Q: Which surface of the target does this antibody Fv cover?

A: A mostly helical face of the HepT-like ribonuclease domain-containing protein from Dermacoccus barathri, where acidic and basic side chains mix with hydrophobic ones. Every structure and effect on binding described here comes from computation, not experiment.

Q: The target sequence is: MSPTGRTPAENVEEARYHVQFVVTYLDEPATQVATNAIAMRLSAALEAISALPVEMRDRVCMGEWMEMWGMRKRIAHGYALTDGRLLRTTAERDVPTLLTRLAAELT

The starting binder, numbered sequentially along each chain, is: VH: EVKLVESGGGLVKPGGSLKLSCAASGFTLNNNALSWVRQSPEKRLEWVAEVTGKGKNKYYPDTVTGRFTISRDNAKNILYLEMSSLRSEDTAMYYCTRDVWHGGLPLGMEYWGQGTLVTVSA VL: DILLTQSPASLSASVGETVTITCRASENVLDVFAWYQQKQGKSPQLLVYNEDNLAEGVPSRFSGSGSDTQFSLKINTLQPEDFGTYYCQHLLSTPITFGGGTKLEIK

Modelled complex:
Amino acid sequence: MSPTGRTPAENVEEARYHVQFVVTYLDEPATQVATNAIAMRLSAALEAISALPVEMRDRVCMGEWMEMWGMRKRIAHGYALTDGRLLRTTAERDVPTLLTRLAAELT
Amino acid sequence: EVKLVESGGGLVKPGGSLKLSCAASGFTLNNNALSWVRQSPEKRLEWVAEVTGKGKNKYYPDTVTGRFTISRDNAKNILYLEMSSLRSEDTAMYYCTRDVWHGGLPLGMEYWGQGTLVTVSA
Amino acid sequence: DILLTQSPASLSASVGETVTITCRASENVLDVFAWYQQKQGKSPQLLVYNEDNLAEGVPSRFSGSGSDTQFSLKINTLQPEDFGTYYCQHLLSTPITFGGGTKLEIK
């Protein structure tokens, strides 16, 4: 049982729920509203992933957990809300794979 | 091996236009962002454009916004920079670069071409 | 825009000496920061990314350090091939900017 009282499966589903919307937002025009939505969804997803057992977290993140967690710090400092370059570039590259791997953990 | 080769530079008069190309080869499975960086005769480096892996999002500094357009053709692995309303301060060696990313962390501009020279002179 | 100020602008040192080049950012760059080496007649080459990680093939006599707004590149035991110009860069937000460069000359 994680410190939050959620099971690993519950945290995976929480992360998957948020991440699925990021894929949709990346297909929309790059407005400030869409960029803010991506930032909020990724931050929530990374929080849920942070509560996973280490082996599961590393599997979902393909060994890049510390780098992905660093993105949450950058979102919290608001740079992602200024122009969205780093946030959108990262999400476009990594989020589709992250979504697939989260879904695989639920089977 | 990743290899970037720029072409299309030359001499133009102020107000003129040029289109630069960068042929990329040795691609892996990742669609990384691509950029143009220029180096002035005074050796100052300036980033002038970036395009995301799918080509959807494009970024520019104020110094070139409205005059330069970056684009990519992923089927041909070619990056372009269309330059218009050229000024003498646009004289520079233009480098094509590829960013490498892991998680939310850019590794920097790990791959650079050899550059193509653009000279804007009356 | 985030301004990067390098110092010194030029530096002379002997083979075997240890030198340090500094770069100051006008705003916190959240360690999204890199160093480049450019030898005369060549393209820049990545040395250090994410403030303290050595790029592939870079000798261990190079090291990066710092955080937030103040960063250093240290070169232990200078070799003849270390001659050239060094640039710092942030990649946090638009515009990506470089420092003005530090020319390292070997005495």

In CDR-H3, heavy His102 lies against target Glu64 and hydrogen-bonds to it. How does phenylalanine in place of His102 affect recognition?

A: Predicted recognition suffers, so the parent sequence, the best design so far, stands. No reliable pose emerges, but a nonpolar ring may be a poor neighbour for the target's carboxylate.

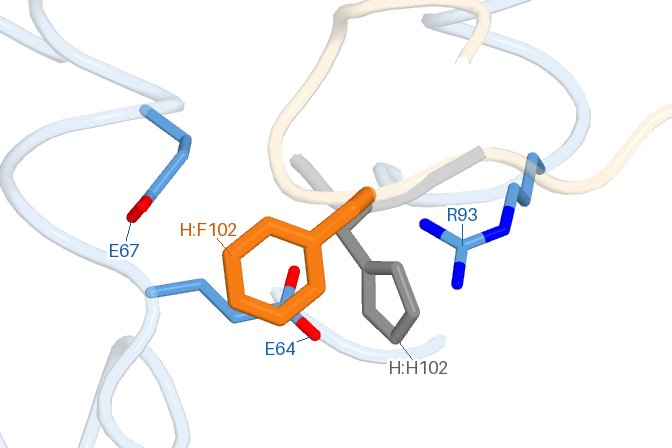
Phenylalanine (orange) in place of heavy His102 (gray), with target Glu64, Glu67 and Arg93 in blue. In every panel, a dashed line is a polar contact in that particular model; the text goes by what most predictions agree on, which may be fewer bonds.

Q: Heavy Glu110, also in CDR-H3, makes no lasting contact with the target. Is aspartate in place of Glu110 worth pursuing?

A: Yes, it is predicted to bind far better and joins the parent sequence. Aspartate makes no lasting contact either. Heavy Leu105 now meets target Arg74, while hydrogen bonds disappear between heavy His102 and target Glu64, and between light Leu30's backbone and Arg74. These contacts don't explain the gain; perhaps the shorter side chain alters how the loop sits.

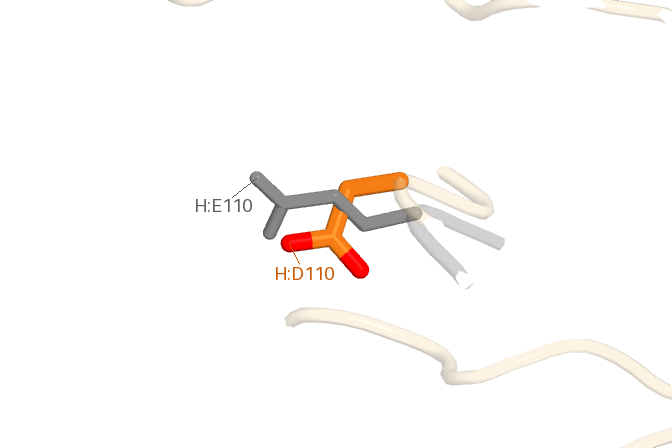
Aspartate in place of heavy Glu110, with no target residue near enough to draw.

Q: Heavy Leu105 now rests against target Glu67 and Arg74. Does glutamate in place of Leu105 loosen the hold?

A: Yes, the modelled hold is much reduced, and leucine stays. Glutamate still touches Glu67 and forms a salt bridge with Arg74, but light Leu30 loses Arg74 and heavy His102 loses target Glu67. Repulsion from Glu67 may outweigh the new bridge.

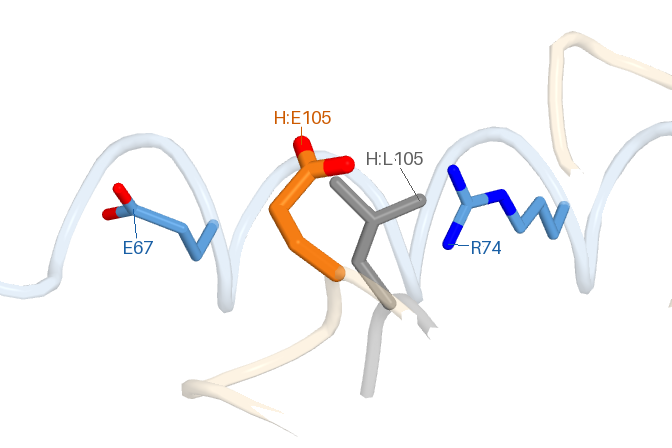
Glutamate in place of heavy Leu105, with target Glu67 and Arg74.

Q: Light Ile96, in CDR-L3, leans on target Arg85. Is glutamate in place of Ile96 a help, a hindrance or neither?

A: A large predicted hindrance, so it is dropped. There is no dependable pose to inspect. Arg85 already pairs with heavy Glu50, and a second acid nearby may be costly to bury.

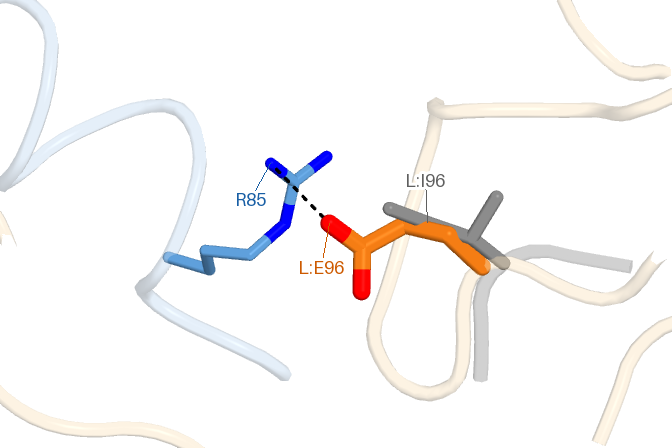
Glutamate in place of light Ile96, with target Arg85.

Q: Heavy Thr52, in CDR-H2, hydrogen-bonds to target Glu92. How does serine in place of Thr52, together with leucine in place of light Ile96 beside target Arg85, compare with the parent sequence?

A: The pair is predicted to roughly match it and is not kept. Serine retains the bond to Glu92 and leucine still meets Arg85, so both substitutions seem to preserve the local chemistry.

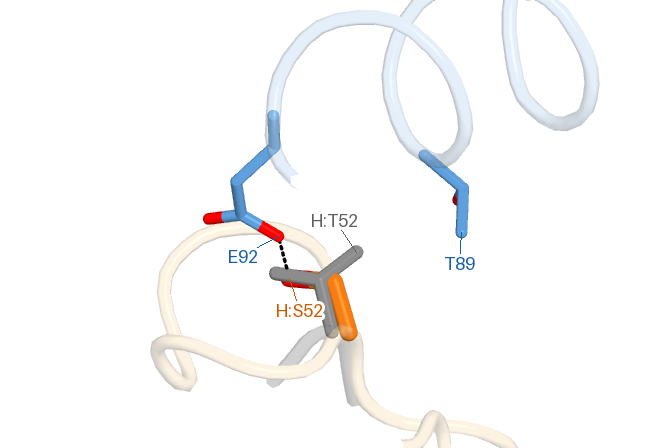
Serine in place of heavy Thr52, with target Thr89 and Glu92.

Q: Light Leu92, in CDR-L3, sits against target Tyr79. What would you expect from phenylalanine in place of Leu92?

A: Expect much weaker binding; leucine stays. The ring leaves Tyr79 and only grazes target Leu81, Arg85 and Leu86. Light Asp31 gains a salt bridge to target Arg74, but heavy Leu105 loses target Glu67. The larger, flat side chain probably fits this space poorly.

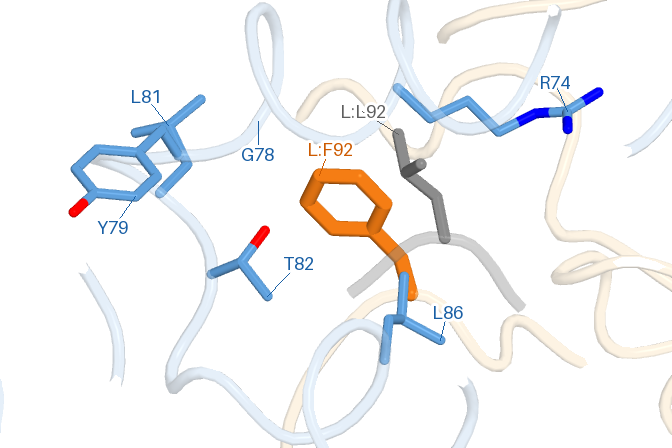
Phenylalanine in place of light Leu92, with target Arg74, Gly78, Tyr79, Leu81, Thr82 and Leu86.

Q: The backbone of heavy Gly103 hydrogen-bonds to target Glu64 and to the backbone of target Met68. What does serine in place of Gly103 do to recognition?

A: Computed recognition suffers badly, and glycine remains. Serine bonds to Glu64 and touches target Glu67, but the Met68 bond goes. Heavy Trp101 also loses target Arg85, and heavy Leu105 loses Glu67. A side chain here likely keeps CDR-H3 from settling against the helix.

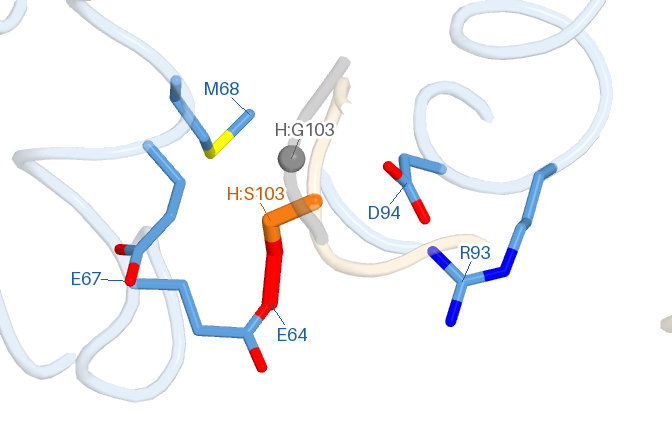
Serine in place of heavy Gly103, with target Glu64, Glu67, Met68, Arg93 and Asp94.

Q: Heavy His102 currently touches target Glu64 and Glu67. Does glutamate in place of His102 reduce the hold?

A: Yes, the predicted hold drops sharply, and the parent sequence stands. The pose is uncertain, but an acid placed beside two others would plausibly be repelled.

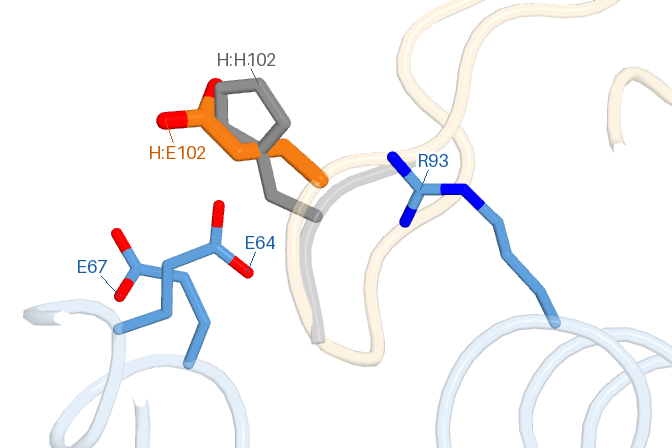
Glutamate in place of heavy His102, with target Glu64, Glu67 and Arg93.

Q: Heavy Trp101 spreads over target Arg85, Leu86, Thr89 and Arg93, and its backbone bonds to Arg93. What is your verdict on leucine in place of Trp101?

A: A major hindrance to modelled binding, so tryptophan stays. Leucine touches only Arg93, without the hydrogen bond. Heavy Lys56 and light Leu30 gain bonds to target Asp27 and Arg74 respectively, but these apparently cannot replace the broad indole surface.

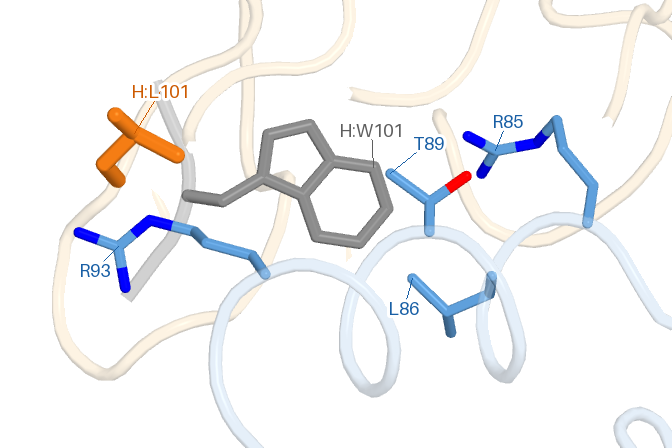
Leucine in place of heavy Trp101, with target Arg85, Leu86, Thr89 and Arg93.

Q: Heavy Lys54, in CDR-H2, lies along target Glu92 and offers it a backbone hydrogen bond. How does arginine in place of Lys54 compare with the parent sequence?

A: It is predicted to underperform and is dropped. Both contacts persist, and heavy Asn57 gains a bond to Glu92, while heavy Leu105 loses target Arg74. The local contacts offer no clear explanation.

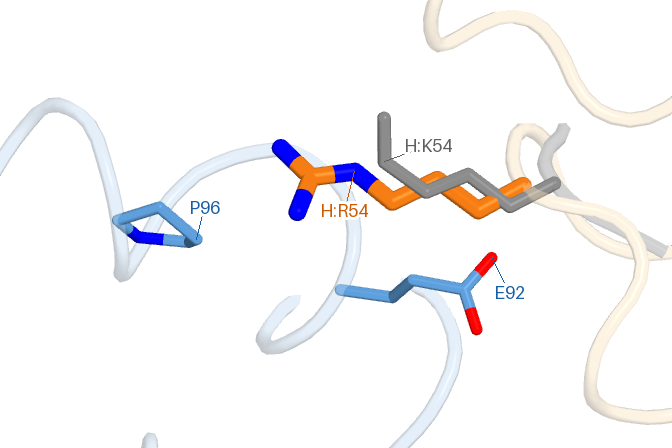
Arginine in place of heavy Lys54, with target Glu92 and Pro96.

Q: What would you expect from arginine in place of heavy His102, which touches target Glu64 and Glu67?

A: Expect stronger binding; this step updates the parent sequence. Arginine forms salt bridges with both glutamates and hydrogen-bonds to the backbone of target Gly63. A long, positive side chain seems to suit this acidic patch, consistent with the poorer results for phenylalanine and glutamate.

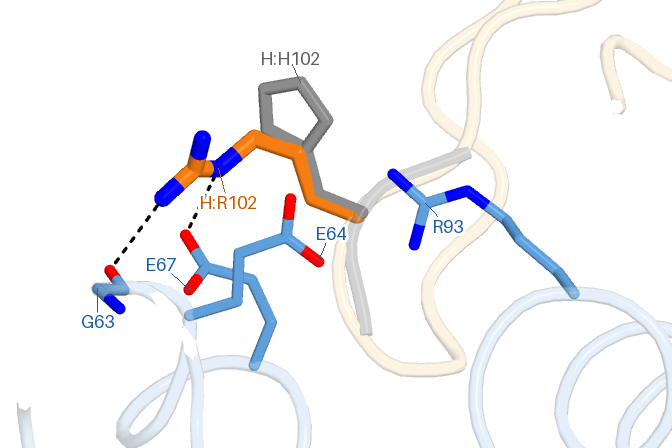
Arginine in place of heavy His102, with target Gly63, Glu64, Glu67 and Arg93.

Q: Heavy Lys56, in CDR-H2, forms a salt bridge with target Asp27 and touches target Glu92; heavy Leu105 meets target Glu67 and Arg74. How does recognition respond to arginine in place of Lys56 plus lysine in place of Leu105?

A: Predicted recognition improves, and both are carried forward. Arg56 keeps the old contacts, touches target Leu26 and bonds to its backbone, and uses its own backbone to bond to Glu92. Lys105 leaves Glu67 and lies against Arg74 despite their like charges. Heavy Gly103 gains a backbone bond to Arg74, and some light chain contacts shift from target Tyr79 to His77. Arginine's extra bonding may contribute, but this step isolates neither substitution.

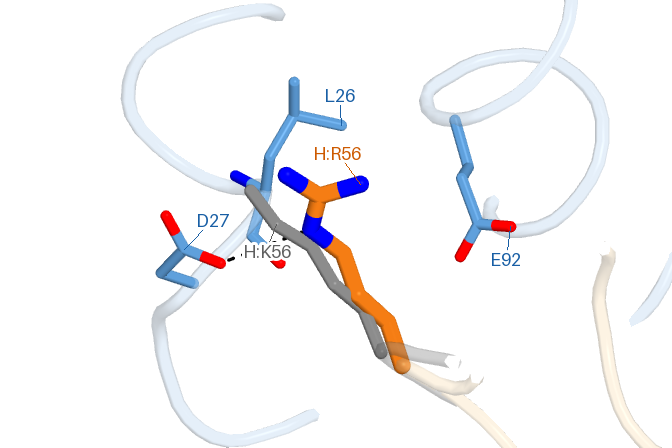
Arginine in place of heavy Lys56, with target Leu26, Asp27 and Glu92.

Q: Heavy Gly104 makes a backbone hydrogen bond to target Asp94. Is glutamine in place of Gly104 worth pursuing?

A: No, it is predicted to bind far worse, and glycine stays. Without a trustworthy pose the reason is tentative, but this part of the loop may have no room for a long side chain.

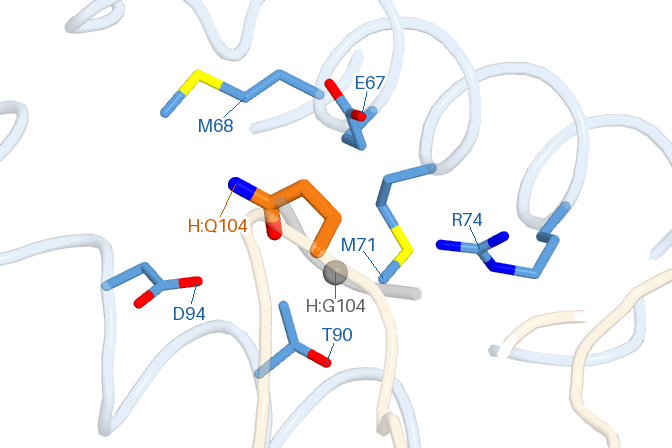
Glutamine in place of heavy Gly104, with target Glu67, Met68, Met71, Arg74, Thr90 and Asp94.

Q: Heavy Gly103 now bonds through its backbone to target Glu64, Met68 and Arg74. Does proline in place of Gly103 weaken the hold?

A: Yes, the computed hold is reduced, so proline is not kept. It touches target Glu64, Glu67, Met68 and Asp94 but makes none of glycine's bonds. Among other shifts, Glu67's salt bridge passes from heavy Arg102 to heavy Lys105. Proline lacks an amide hydrogen and, like serine, probably disturbs a backbone fit that glycine allows.

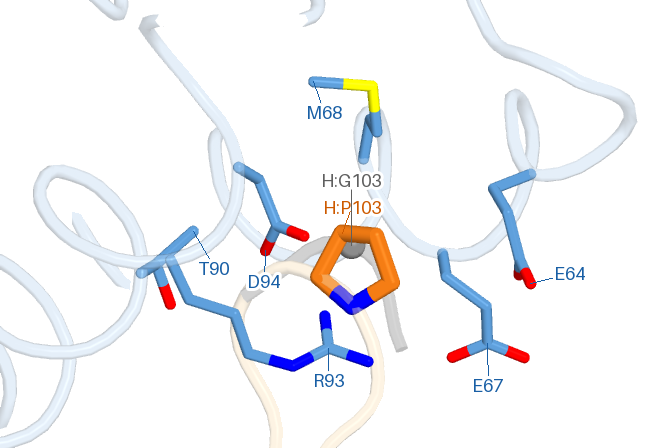
Proline in place of heavy Gly103, with target Glu64, Glu67, Met68, Thr90, Arg93 and Asp94.

Q: Light Leu91, in CDR-L3, bonds through its backbone to target Arg85. Does phenylalanine in place of Leu91 help, hinder or do neither?

A: It greatly hinders predicted binding, and leucine remains. The bond survives and heavy Thr52 gains contact with target Thr89, but heavy Gly103 and light Leu92 both lose target Arg74. The bulkier ring may displace the surrounding loops.

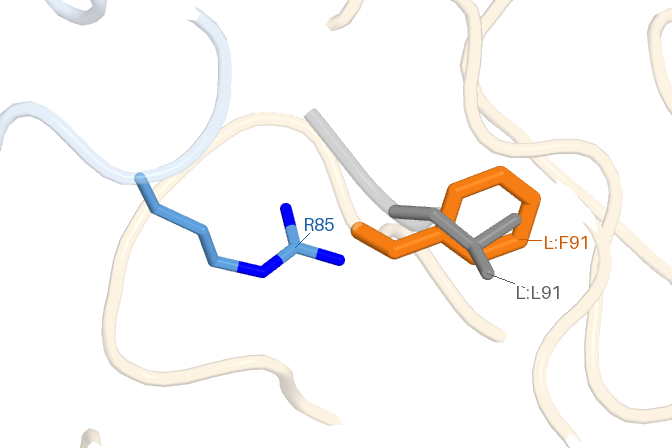
Phenylalanine in place of light Leu91, with target Arg85.

Q: Which design comes out best overall?

A: The one carrying heavy Arg56, Arg102, Lys105 and Asp110 with the original light chain. It is predicted to bind far better than the start, with a confidently modelled interface.

Its sequence is: VH: EVKLVESGGGLVKPGGSLKLSCAASGFTLNNNALSWVRQSPEKRLEWVAEVTGKGRNKYYPDTVTGRFTISRDNAKNILYLEMSSLRSEDTAMYYCTRDVWRGGKPLGMDYWGQGTLVTVSA VL: DILLTQSPASLSASVGETVTITCRASENVLDVFAWYQQKQGKSPQLLVYNEDNLAEGVPSRFSGSGSDTQFSLKINTLQPEDFGTYYCQHLLSTPITFGGGTKLEIK

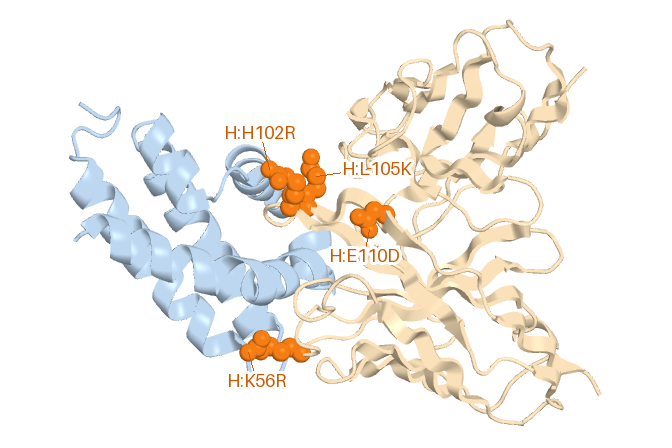
The final complex, with the target pale blue, the binder pale orange and side chains that differ from the start as orange spheres.

Q: What does this target want from a binder?

A: The predictions favor a CDR-H3 with broad, aromatic tryptophan at heavy 101, arginine at 102 facing target Glu64 and Glu67, and glycines at 103 and 104 for close backbone bonding. They strongly favor aspartate over glutamate at heavy 110, apparently indirectly. Heavy Arg56 and Lys105 are supported only as a pair.

Around that loop, a hydroxyl at heavy 52 meets target Glu92, acidic heavy Glu50 and an aliphatic side chain at light 96 flank target Arg85, and CDR-L1 covers target His77 and Tyr79.

The predictions disfavor acids at heavy 102, heavy 105 and light 96, phenylalanine at heavy 102, light 91 and light 92, and arginine at heavy 54. On this mixed-charge surface, a new salt bridge alone does not ensure better predicted binding.